The target was a lipoprotein SmpA/OmlA domain-containing protein from Gammaproteobacteria, possibly just one domain of it: MRLEQRITDLENRVTALERLLEETNAKDRWKDPILWRRIKREMSSDDIQKLLGKPARIEQQIFTSWYYHPSSKLHSYVWFDEGKVLGWEVPD

The starting binder was a nanobody of 116 residues: QVQLQESGGGLVQAGGSLRLSCAASGNISSININGWYRQAPGKEREFVAGISYRSTNDADSVKGRFTISRDNAKNTVYLQMNSLKPEDTAVYYCAADVLPLNLSYWGQGTQVTVSS

Predicted starting complex, target first:
């Protein structure tokens, strides 16, 4: 009974730490220029999110563009039409 | 505050070539992405080619036949269309997305007709 509660508490803490690690790693994936070499036309936005993580900013214009760099418009973005990759600019 | 003007459309025989131009004027430094779309009668508009800061991408249906390029000195984006097919018959539209205001602009379109 006490042991069961302690095991459950530890399992919850491990799960929470695993999610934090995943979030931290996902925030930095876009900074690795090698990952951008895996991008192909017609990949889904879900594929890009798995590959590069969440963008810092999404703009919905004629193209939908995912910007990863907090301030630059010249690099580190992926642009889509109807949820399919059309093009991208790698990190500097 | 960006104006786009297409030119270079017309009638051409299958196997022929055309070069479309999209001249930009106004606040052109704000343009982030240029693209070409086309729409044939009774069909949905489709992406043809696009150009961002350093990269170009083409639709699979035109890959190897069409090339997008940009002349920054003339503020003009080109679509070189080679080995044209009757299926390429459409109105071709130039597009631009701008930052930071997140506005979008279309040209009025230019007709391309490919006869067999």
């Amino acid at each position: 009974m006490r042991l069961e509660q302690r095991i459950t508490d530890l399992e919850n803490r491990v799960t929470a730490l695993e999610r934090l690690l995943e979030e931290t790693n996902a925030k930095d994936r876009w900074k690795d220029p090698i990952l951008w070499r895996r991008i192909k036309r017609e990949m889904s936005s879900d594929d890009i999110q798995k590959l590069l993580g969440k963008p810092a900013r999404i703009e919905q214009q004629i193209f939908t563009s995912w910007y990863y760099h907090p301030s630059s418009k010249l690099h580190s973005y992926v642009w889509f039409d109807e949820g399919k990759v059309l093009g991208w600019e790698v990190p500097d | 505050q960006v104006q786009l003007q297409e030119s270079g459309g017309g009638l051409v025989q299958a196997g022929g070539s055309l070069r479309l131009s999209c001249a930009a004027s106004g606040n052109i430094s704000s343009i982030n992405i240029n693209g070409w779309y086309r729409q044939a009668p009774g069909k949905e508009r489709e992406f043809v080619a696009g150009i961002s800061y350093r990269s170009t991408n083409d639709a699979d249906s035109v890959k190897g036949r069409f090339t997008i390029s940009r002349d920054n000195a003339k503020n003009t984006v080109y679509l070189q269309m080679n080995s044209l097919k009757p299926e390429d018959t459409a109105v071709y539209y130039c597009a631009a997305d701008v930052l930071p205001l997140n506005l979008s602009y279309w040209g009025q379109g230019t007709q391309v007709t490919v006869s067999s």

The site lay mostly on the target's strands. Its middle was an aromatic patch of F63, Y77 and W79, covered by the binder's I33 in CDR1 with help from framework residues Y37 and F47. On one side, CDR2 met the target's R41 and the strand from L86 to E89. On the other, CDR3 held the target's loop of Q61, I62 and F63.

All structures and outcomes here were predicted by computation, and none was measured in a laboratory. Residues are numbered sequentially along each chain, without an antibody scheme. Each design was made from the best one so far, the incumbent, and compared with it. Its swaps were carried forward only if it became the new incumbent.

The first design combined G50->A and S55->Y in CDR2. G50 had only grazed the target's W79, while S55 had hydrogen-bonded to the backbone of target W88 and, through its own backbone, to E89. The pair was predicted to be harmful. A50 packed against target F63 and W79, and Y55 lay across target L86, G87 and W88, but the serine's bonds were gone. Extra packing may have been a poor trade for those bonds, though neither swap was tested alone.

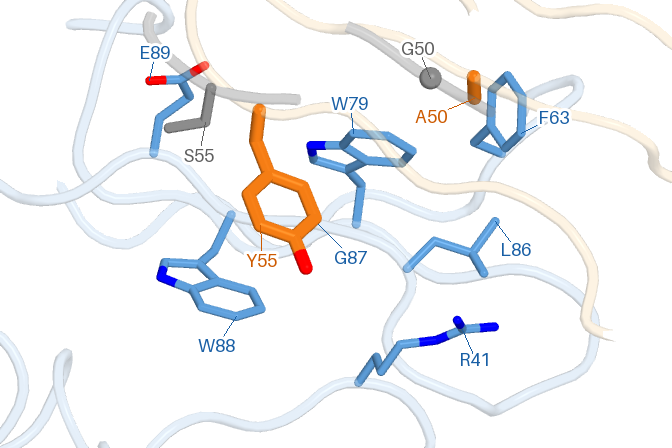
Swaps S55->Y and G50->A near target F63, W79 and L86 to E89, with old side chains gray, new ones orange and target residues blue. Each close-up shows one of several predicted models, with close polar atoms joined by dashes; some don't hold up in repeat predictions, and the text doesn't count them.

Next came N57->S and P100->E. N57 had rested against target R41, L86 and G87, and P100 had scarcely reached target K73. Predicted to be helpful, these swaps gave a new incumbent. S57 added a hydrogen bond to the backbone of target L86, while E100 packed against K73, which also bonded to the backbone of binder L99. A shorter polar side chain and an acid beside a lysine were both plausible gains, but their shares could not be separated.

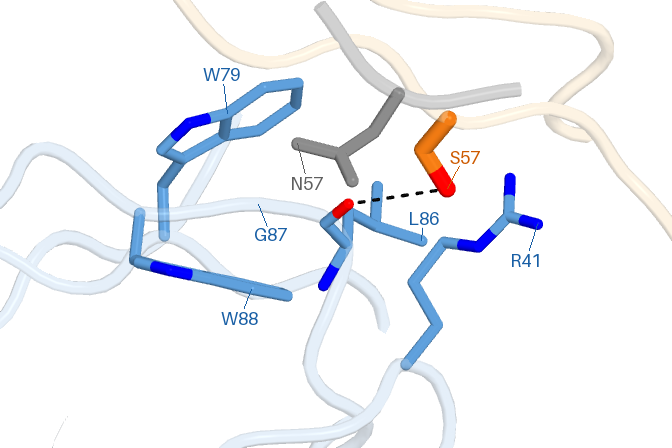
The N57->S swap with target R41, L86 and G87.

The third design carried N32->Y and D97->N. N32 now only brushed target K73, L74 and Y77, whereas D97 packed against target Q61 and I62 and bonded to the backbone of I62 and F63. The prediction was that the change would be harmful. Y32 reached target L74, and N97 kept the bond to F63 but lost the one to I62. Aspartate can accept hydrogen bonds on both oxygens, so an amide may have suited this loop less well, although the tyrosine could also have contributed.

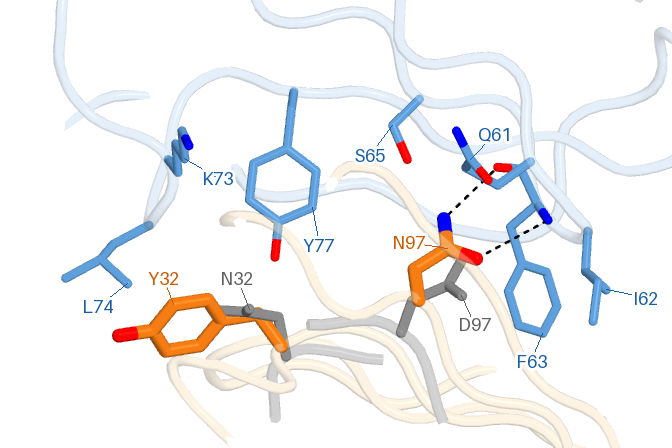
D97->N and N32->Y with target Q61, I62, F63 and L74.

R54->G changed a CDR2 residue whose backbone had hydrogen-bonded to target E89. This single swap was predicted to be very harmful. G54 hardly met the target, and nearby binder S52 lost its bonds to target W79 and E89. Glycine lets a backbone move more freely, so it probably loosened the turn that positioned S52.

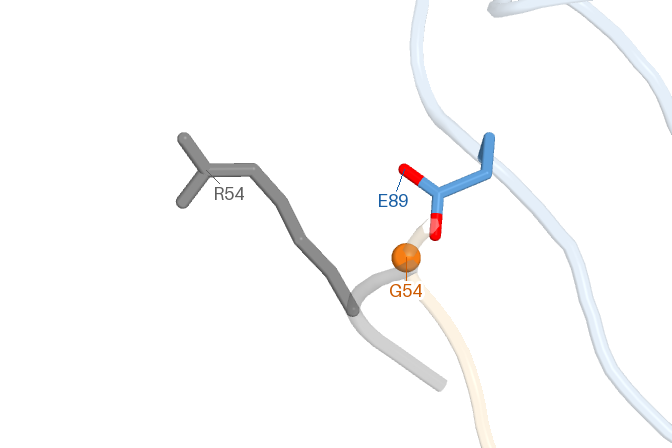
The R54->G swap beside target E89.

In CDR3, A95->S was paired with D97->G. A95 had leaned on target I62, and D97 had held the backbone of the same loop. Together they were predicted to be severely harmful. No reliable binding pose emerged, leaving no new contacts to read. Removal of the aspartate's bonding group was a likely cause, perhaps compounded by a hydroxyl next to the nonpolar I62.

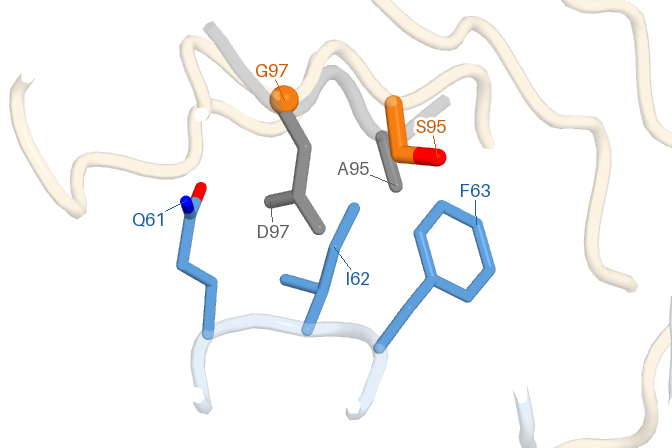
D97->G and A95->S at target Q61, I62 and F63.

Another design combined R54->F, D97->L and L103->N. The backbones of R54 and L103 had bonded to target E89 and Q61 respectively, and D97 to the backbone of target I62 and F63. This combination was predicted to be very harmful, and the binder could not be placed with confidence. Leucine's side chain cannot accept hydrogen bonds, which offered one explanation, but this design could not apportion the damage.

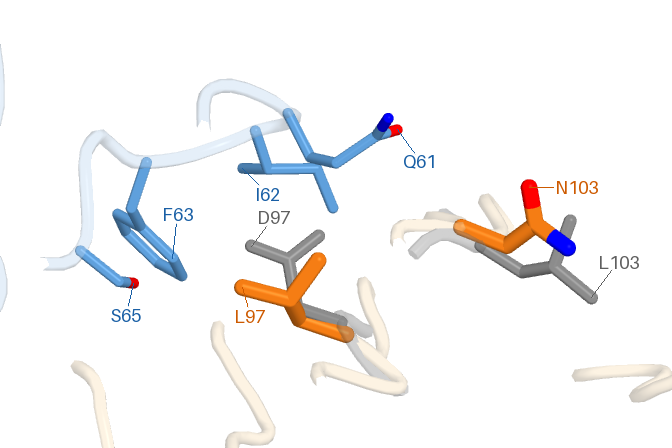
D97->L and L103->N near target Q61, I62, F63 and S65.

S52->P and S57->E replaced two CDR2 serines. S52 had packed against and hydrogen-bonded to target W79 and E89, while S57 had touched target R41 and bonded to the backbone of L86. The predicted effect was strongly harmful, with no dependable pose. Proline lacks a hydroxyl and restricts the backbone, and glutamate is much longer than serine, so either could have upset the fit.

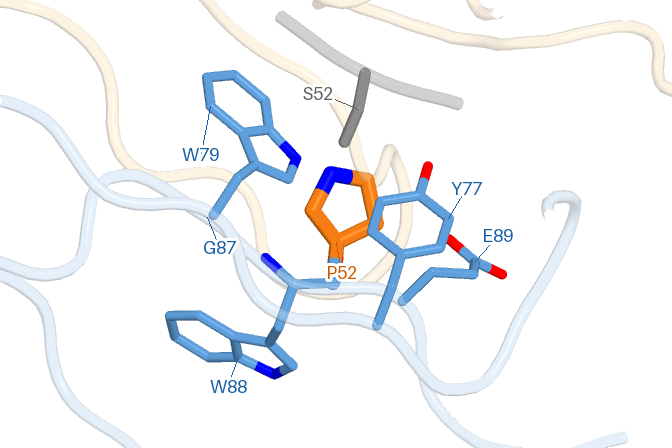
The S52->P swap among target Y77, W79 and E89.

N102->G removed a CDR3 side chain that had only skimmed target E59, Q61 and K73. It was predicted to be harmless, with no real gain, and the incumbent stayed. G102 remained in light contact with E59 and Q61. Binder N32 gained a bond to target Y67, while binder L99 lost its bond to K73. The asparagine apparently contributed little.

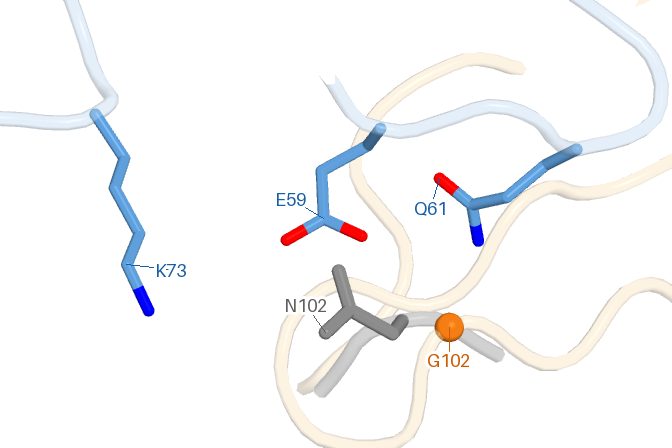
The N102->G swap with target E59, Q61 and K73.

S52->A and D97->E were then tried together. S52 had bonded to target W79 and E89, and D97 to the backbone of target I62 and F63. They were predicted to be very harmful. A52 still packed in place but made no hydrogen bonds, and E97 bonded to F63 without holding I62. Keeping a small size at one position and a negative charge at the other was not enough, which suggested that exact bonding geometry mattered in at least one of them.

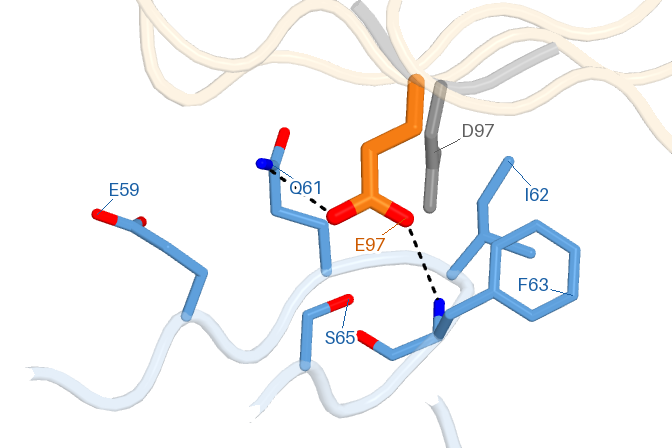
The D97->E swap beside target Q61, I62 and F63.

The tenth design joined G35->Y to R54->K. G35 had been just within reach of target F63, and the backbone of R54 had bonded to target E89. These swaps were predicted to be highly harmful, and no trustworthy complex resulted. A tyrosine may have crowded the space that F63 occupied, although the milder lysine swap could not be cleared.

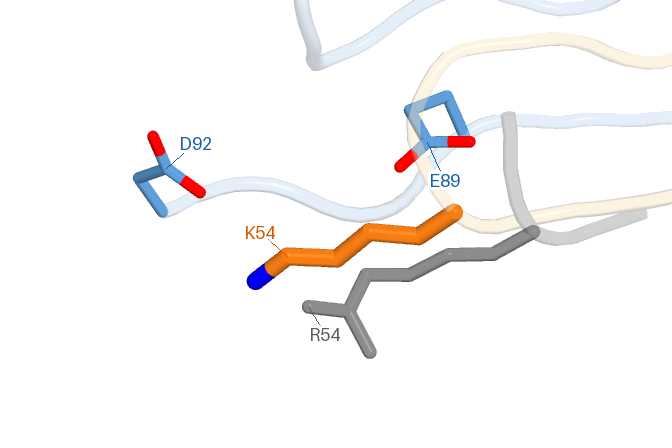
The R54->K swap with target E89 and D92.

S52->E came with N102->A. S52 had engaged target W79 and E89, whereas N102 had made only glancing contacts around target Q61. The design was predicted to be very harmful and yielded no convincing pose. Since losing the side chain at 102 had been tolerated, suspicion fell on E52, which would have put a larger, negative group beside the negative E89.

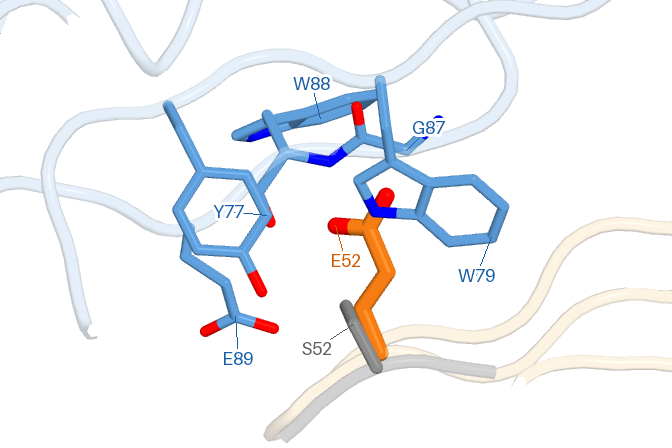
The S52->E swap, laid onto the earlier design's pose, with target Y77, W79 and E89.

S55->N and L103->I followed. S55 had bonded to the backbone of target W88 and to E89, and the backbone of L103 to target Q61. The pair was predicted to be harmless but no improvement, so it was not kept. All those bonds survived, and N55 added packing and a further bond to E89. Preserving the existing bonds may explain the tolerance, while the added contacts brought no evident benefit.

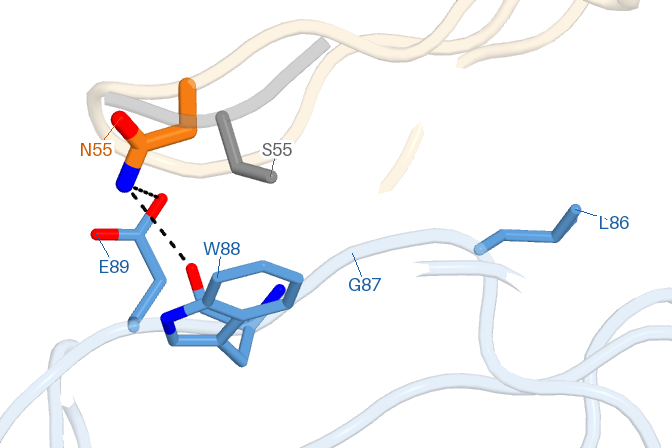
The S55->N swap along target L86, G87, W88 and E89.

Y53->K altered a CDR2 residue that had bonded to target E89 through its backbone. The swap was predicted to be helpful, and this design became the incumbent. K53 kept the same bond. Elsewhere, binder N32 gained hydrogen bonds to target Y67 and Y77, and binder N102 to target E59. A positive charge near E89 may have been favorable, but no salt bridge appeared, and the local contacts did not explain the gain.

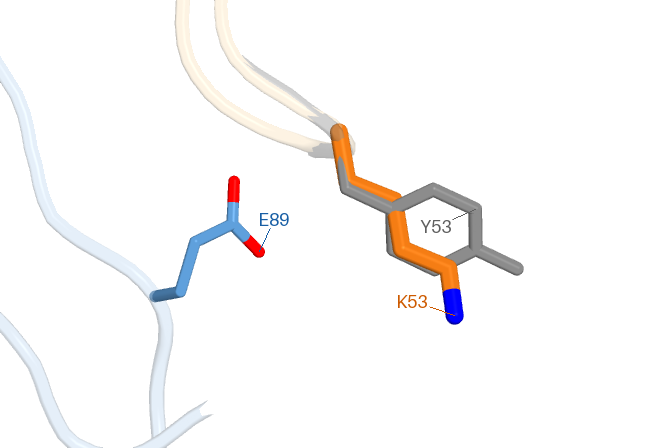
The Y53->K swap next to target E89.

L103->R was made in CDR3, where the leucine's backbone had bonded to target Q61. Arginine was predicted to be harmful there. That bond persisted and binder L99 gained packing against target Y67 and Y77, but binder N32 lost its bonds to those tyrosines, and binder N102 its backbone bond to Q61. The long, charged side chain may have shifted the neighboring loops.

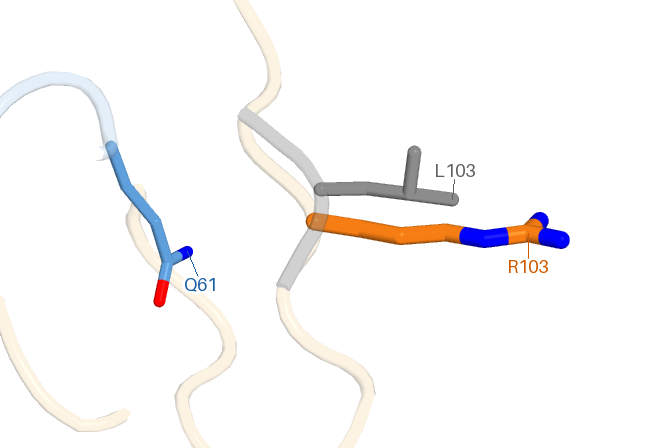
The L103->R swap beside target Q61.

T56->I, N102->G and S104->G arrived together. The backbone of T56 had bonded to target R41, N102 by now bonded to target E59, Q61 and K73, and S104 had packed against target I62 and bonded to its backbone. The set was predicted to be helpful and was carried forward in a new incumbent. I56 kept the bond to R41, while both glycines made only faint contact. New packing appeared between binder R54 and target E89, binder D97 and target F63, and binder L99 and target L74. A more flexible CDR3 may have settled better, though the isoleucine could equally have supplied the gain.

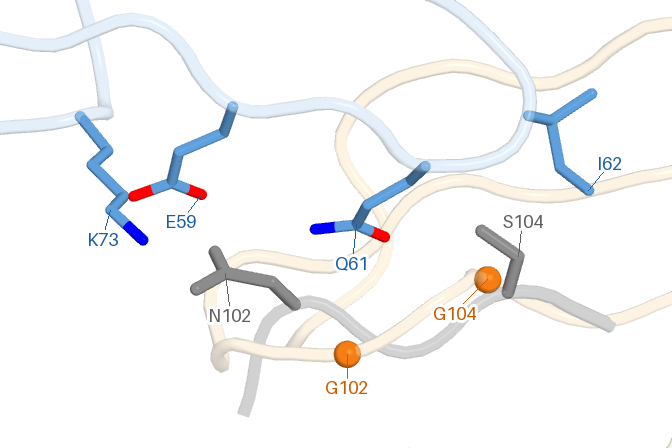
N102->G and S104->G with target E59, Q61, I62 and K73.

I33->F changed the CDR1 residue that had sat against target F63, Y77 and W79. It was predicted to be very harmful. F33 kept those partners and also reached target S65, but binder S52 lost its bonds to target W79 and E89, and binder K53 its backbone bond to E89. The larger ring probably acted as a wedge, pushing CDR2 out of position.

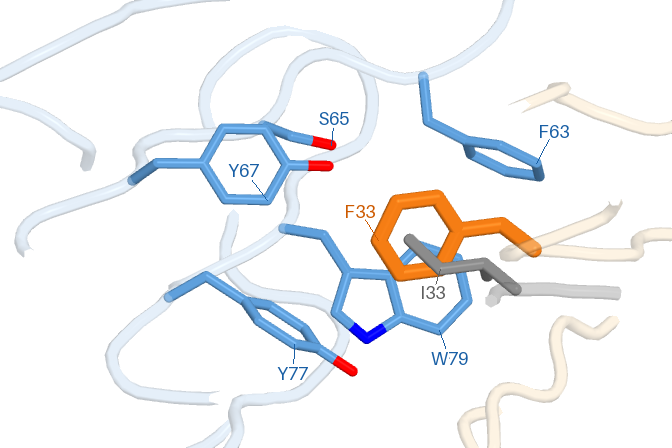
The I33->F swap among target F63, S65, Y77 and W79.

G104->V put a side chain on a residue that had lightly touched target Q61 and I62. The result was predicted to be severely harmful, and no credible pose was found. Serine and glycine had both been accommodated here, so valine's branched, nonpolar side chain may have crowded the target loop or restricted the shape of CDR3.

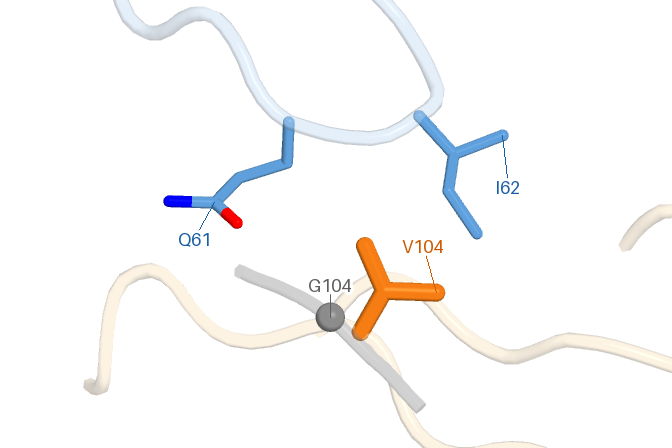
The G104->V swap near target Q61 and I62.

N32->D was combined with I51->P. N32 had hydrogen-bonded to target Y67, and I51 had hardly contacted target W79. These swaps were predicted to be very harmful, leaving the binder's placement uncertain. Proline might have distorted the backbone leading into binder S52, but the new charge at 32 remained another possible cause.

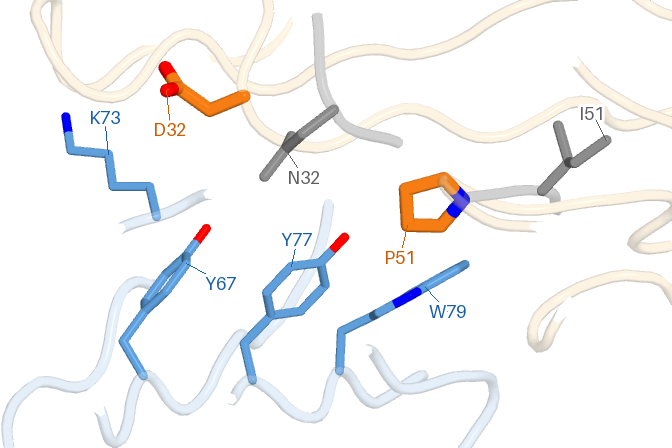
N32->D and I51->P with target Y67, K73, Y77 and W79.

D97->L was also made on its own. The aspartate had packed against target Q61, I62 and F63 and bonded to the backbone of I62 and F63. Leucine was predicted to be strongly harmful, and the complex could not be modelled reliably. With no companion swap, the loss belonged to position 97. Leucine branches much as aspartate does, so the missing carboxylate was the likely reason.

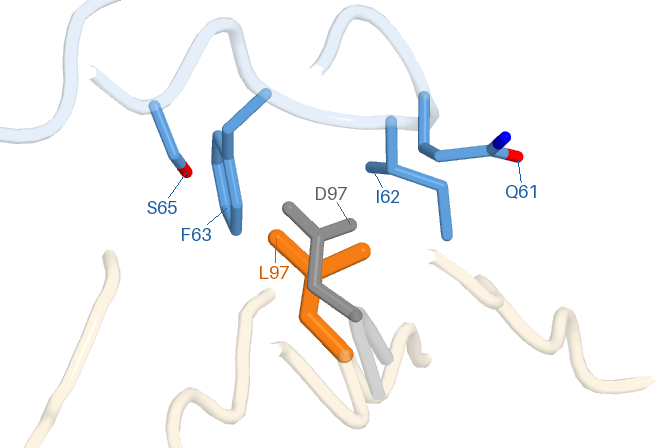
The D97->L swap at target Q61, I62, F63 and S65.

The best design overall was the fifteenth, which carried Y53->K, T56->I, N57->S, P100->E, N102->G and S104->G. It was predicted to be far better than the start, and its interface was modelled with confidence.

Its sequence was: QVQLQESGGGLVQAGGSLRLSCAASGNISSININGWYRQAPGKEREFVAGISKRSISDADSVKGRFTISRDNAKNTVYLQMNSLKPEDTAVYYCAADVLELGLGYWGQGTQVTVSS

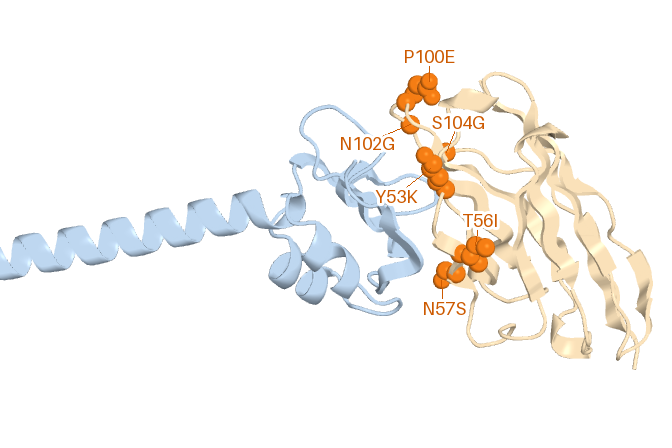
The whole final complex, with the target pale blue, the binder pale orange and the side chains that differ from the start as orange spheres.

The predictions favored a binder that covered the target's aromatic patch and made well-placed hydrogen bonds on either side. In the middle, binder position 33 suited isoleucine far better than the larger phenylalanine. Binder Y37, F47 and W106 supplied further packing around target I62 and F63, though they were never varied. At that target loop, the favored residue was D97, a short acid able to bond to the backbone of both I62 and F63. On the other side it was S52, with a small hydroxyl bonding to target W79 and E89. Every design that replaced either fared worse, although S52 was never changed alone.

Around these anchors, the predictions favored lysine at binder position 53 and keeping arginine at 54. They also favored S57 with E100, and I56 with glycines at 102 and 104, each as a group. The swaps to avoid on their own evidence were phenylalanine at 33, glycine at 54, leucine at 97, valine at 104 and, less severely, arginine at 103. Prolines at 51 or 52 and tyrosines at 35 or 55 were suspect, but appeared only in combinations. Against this target, added bulk was disfavored wherever it came at the cost of CDR2's hydrogen bonds.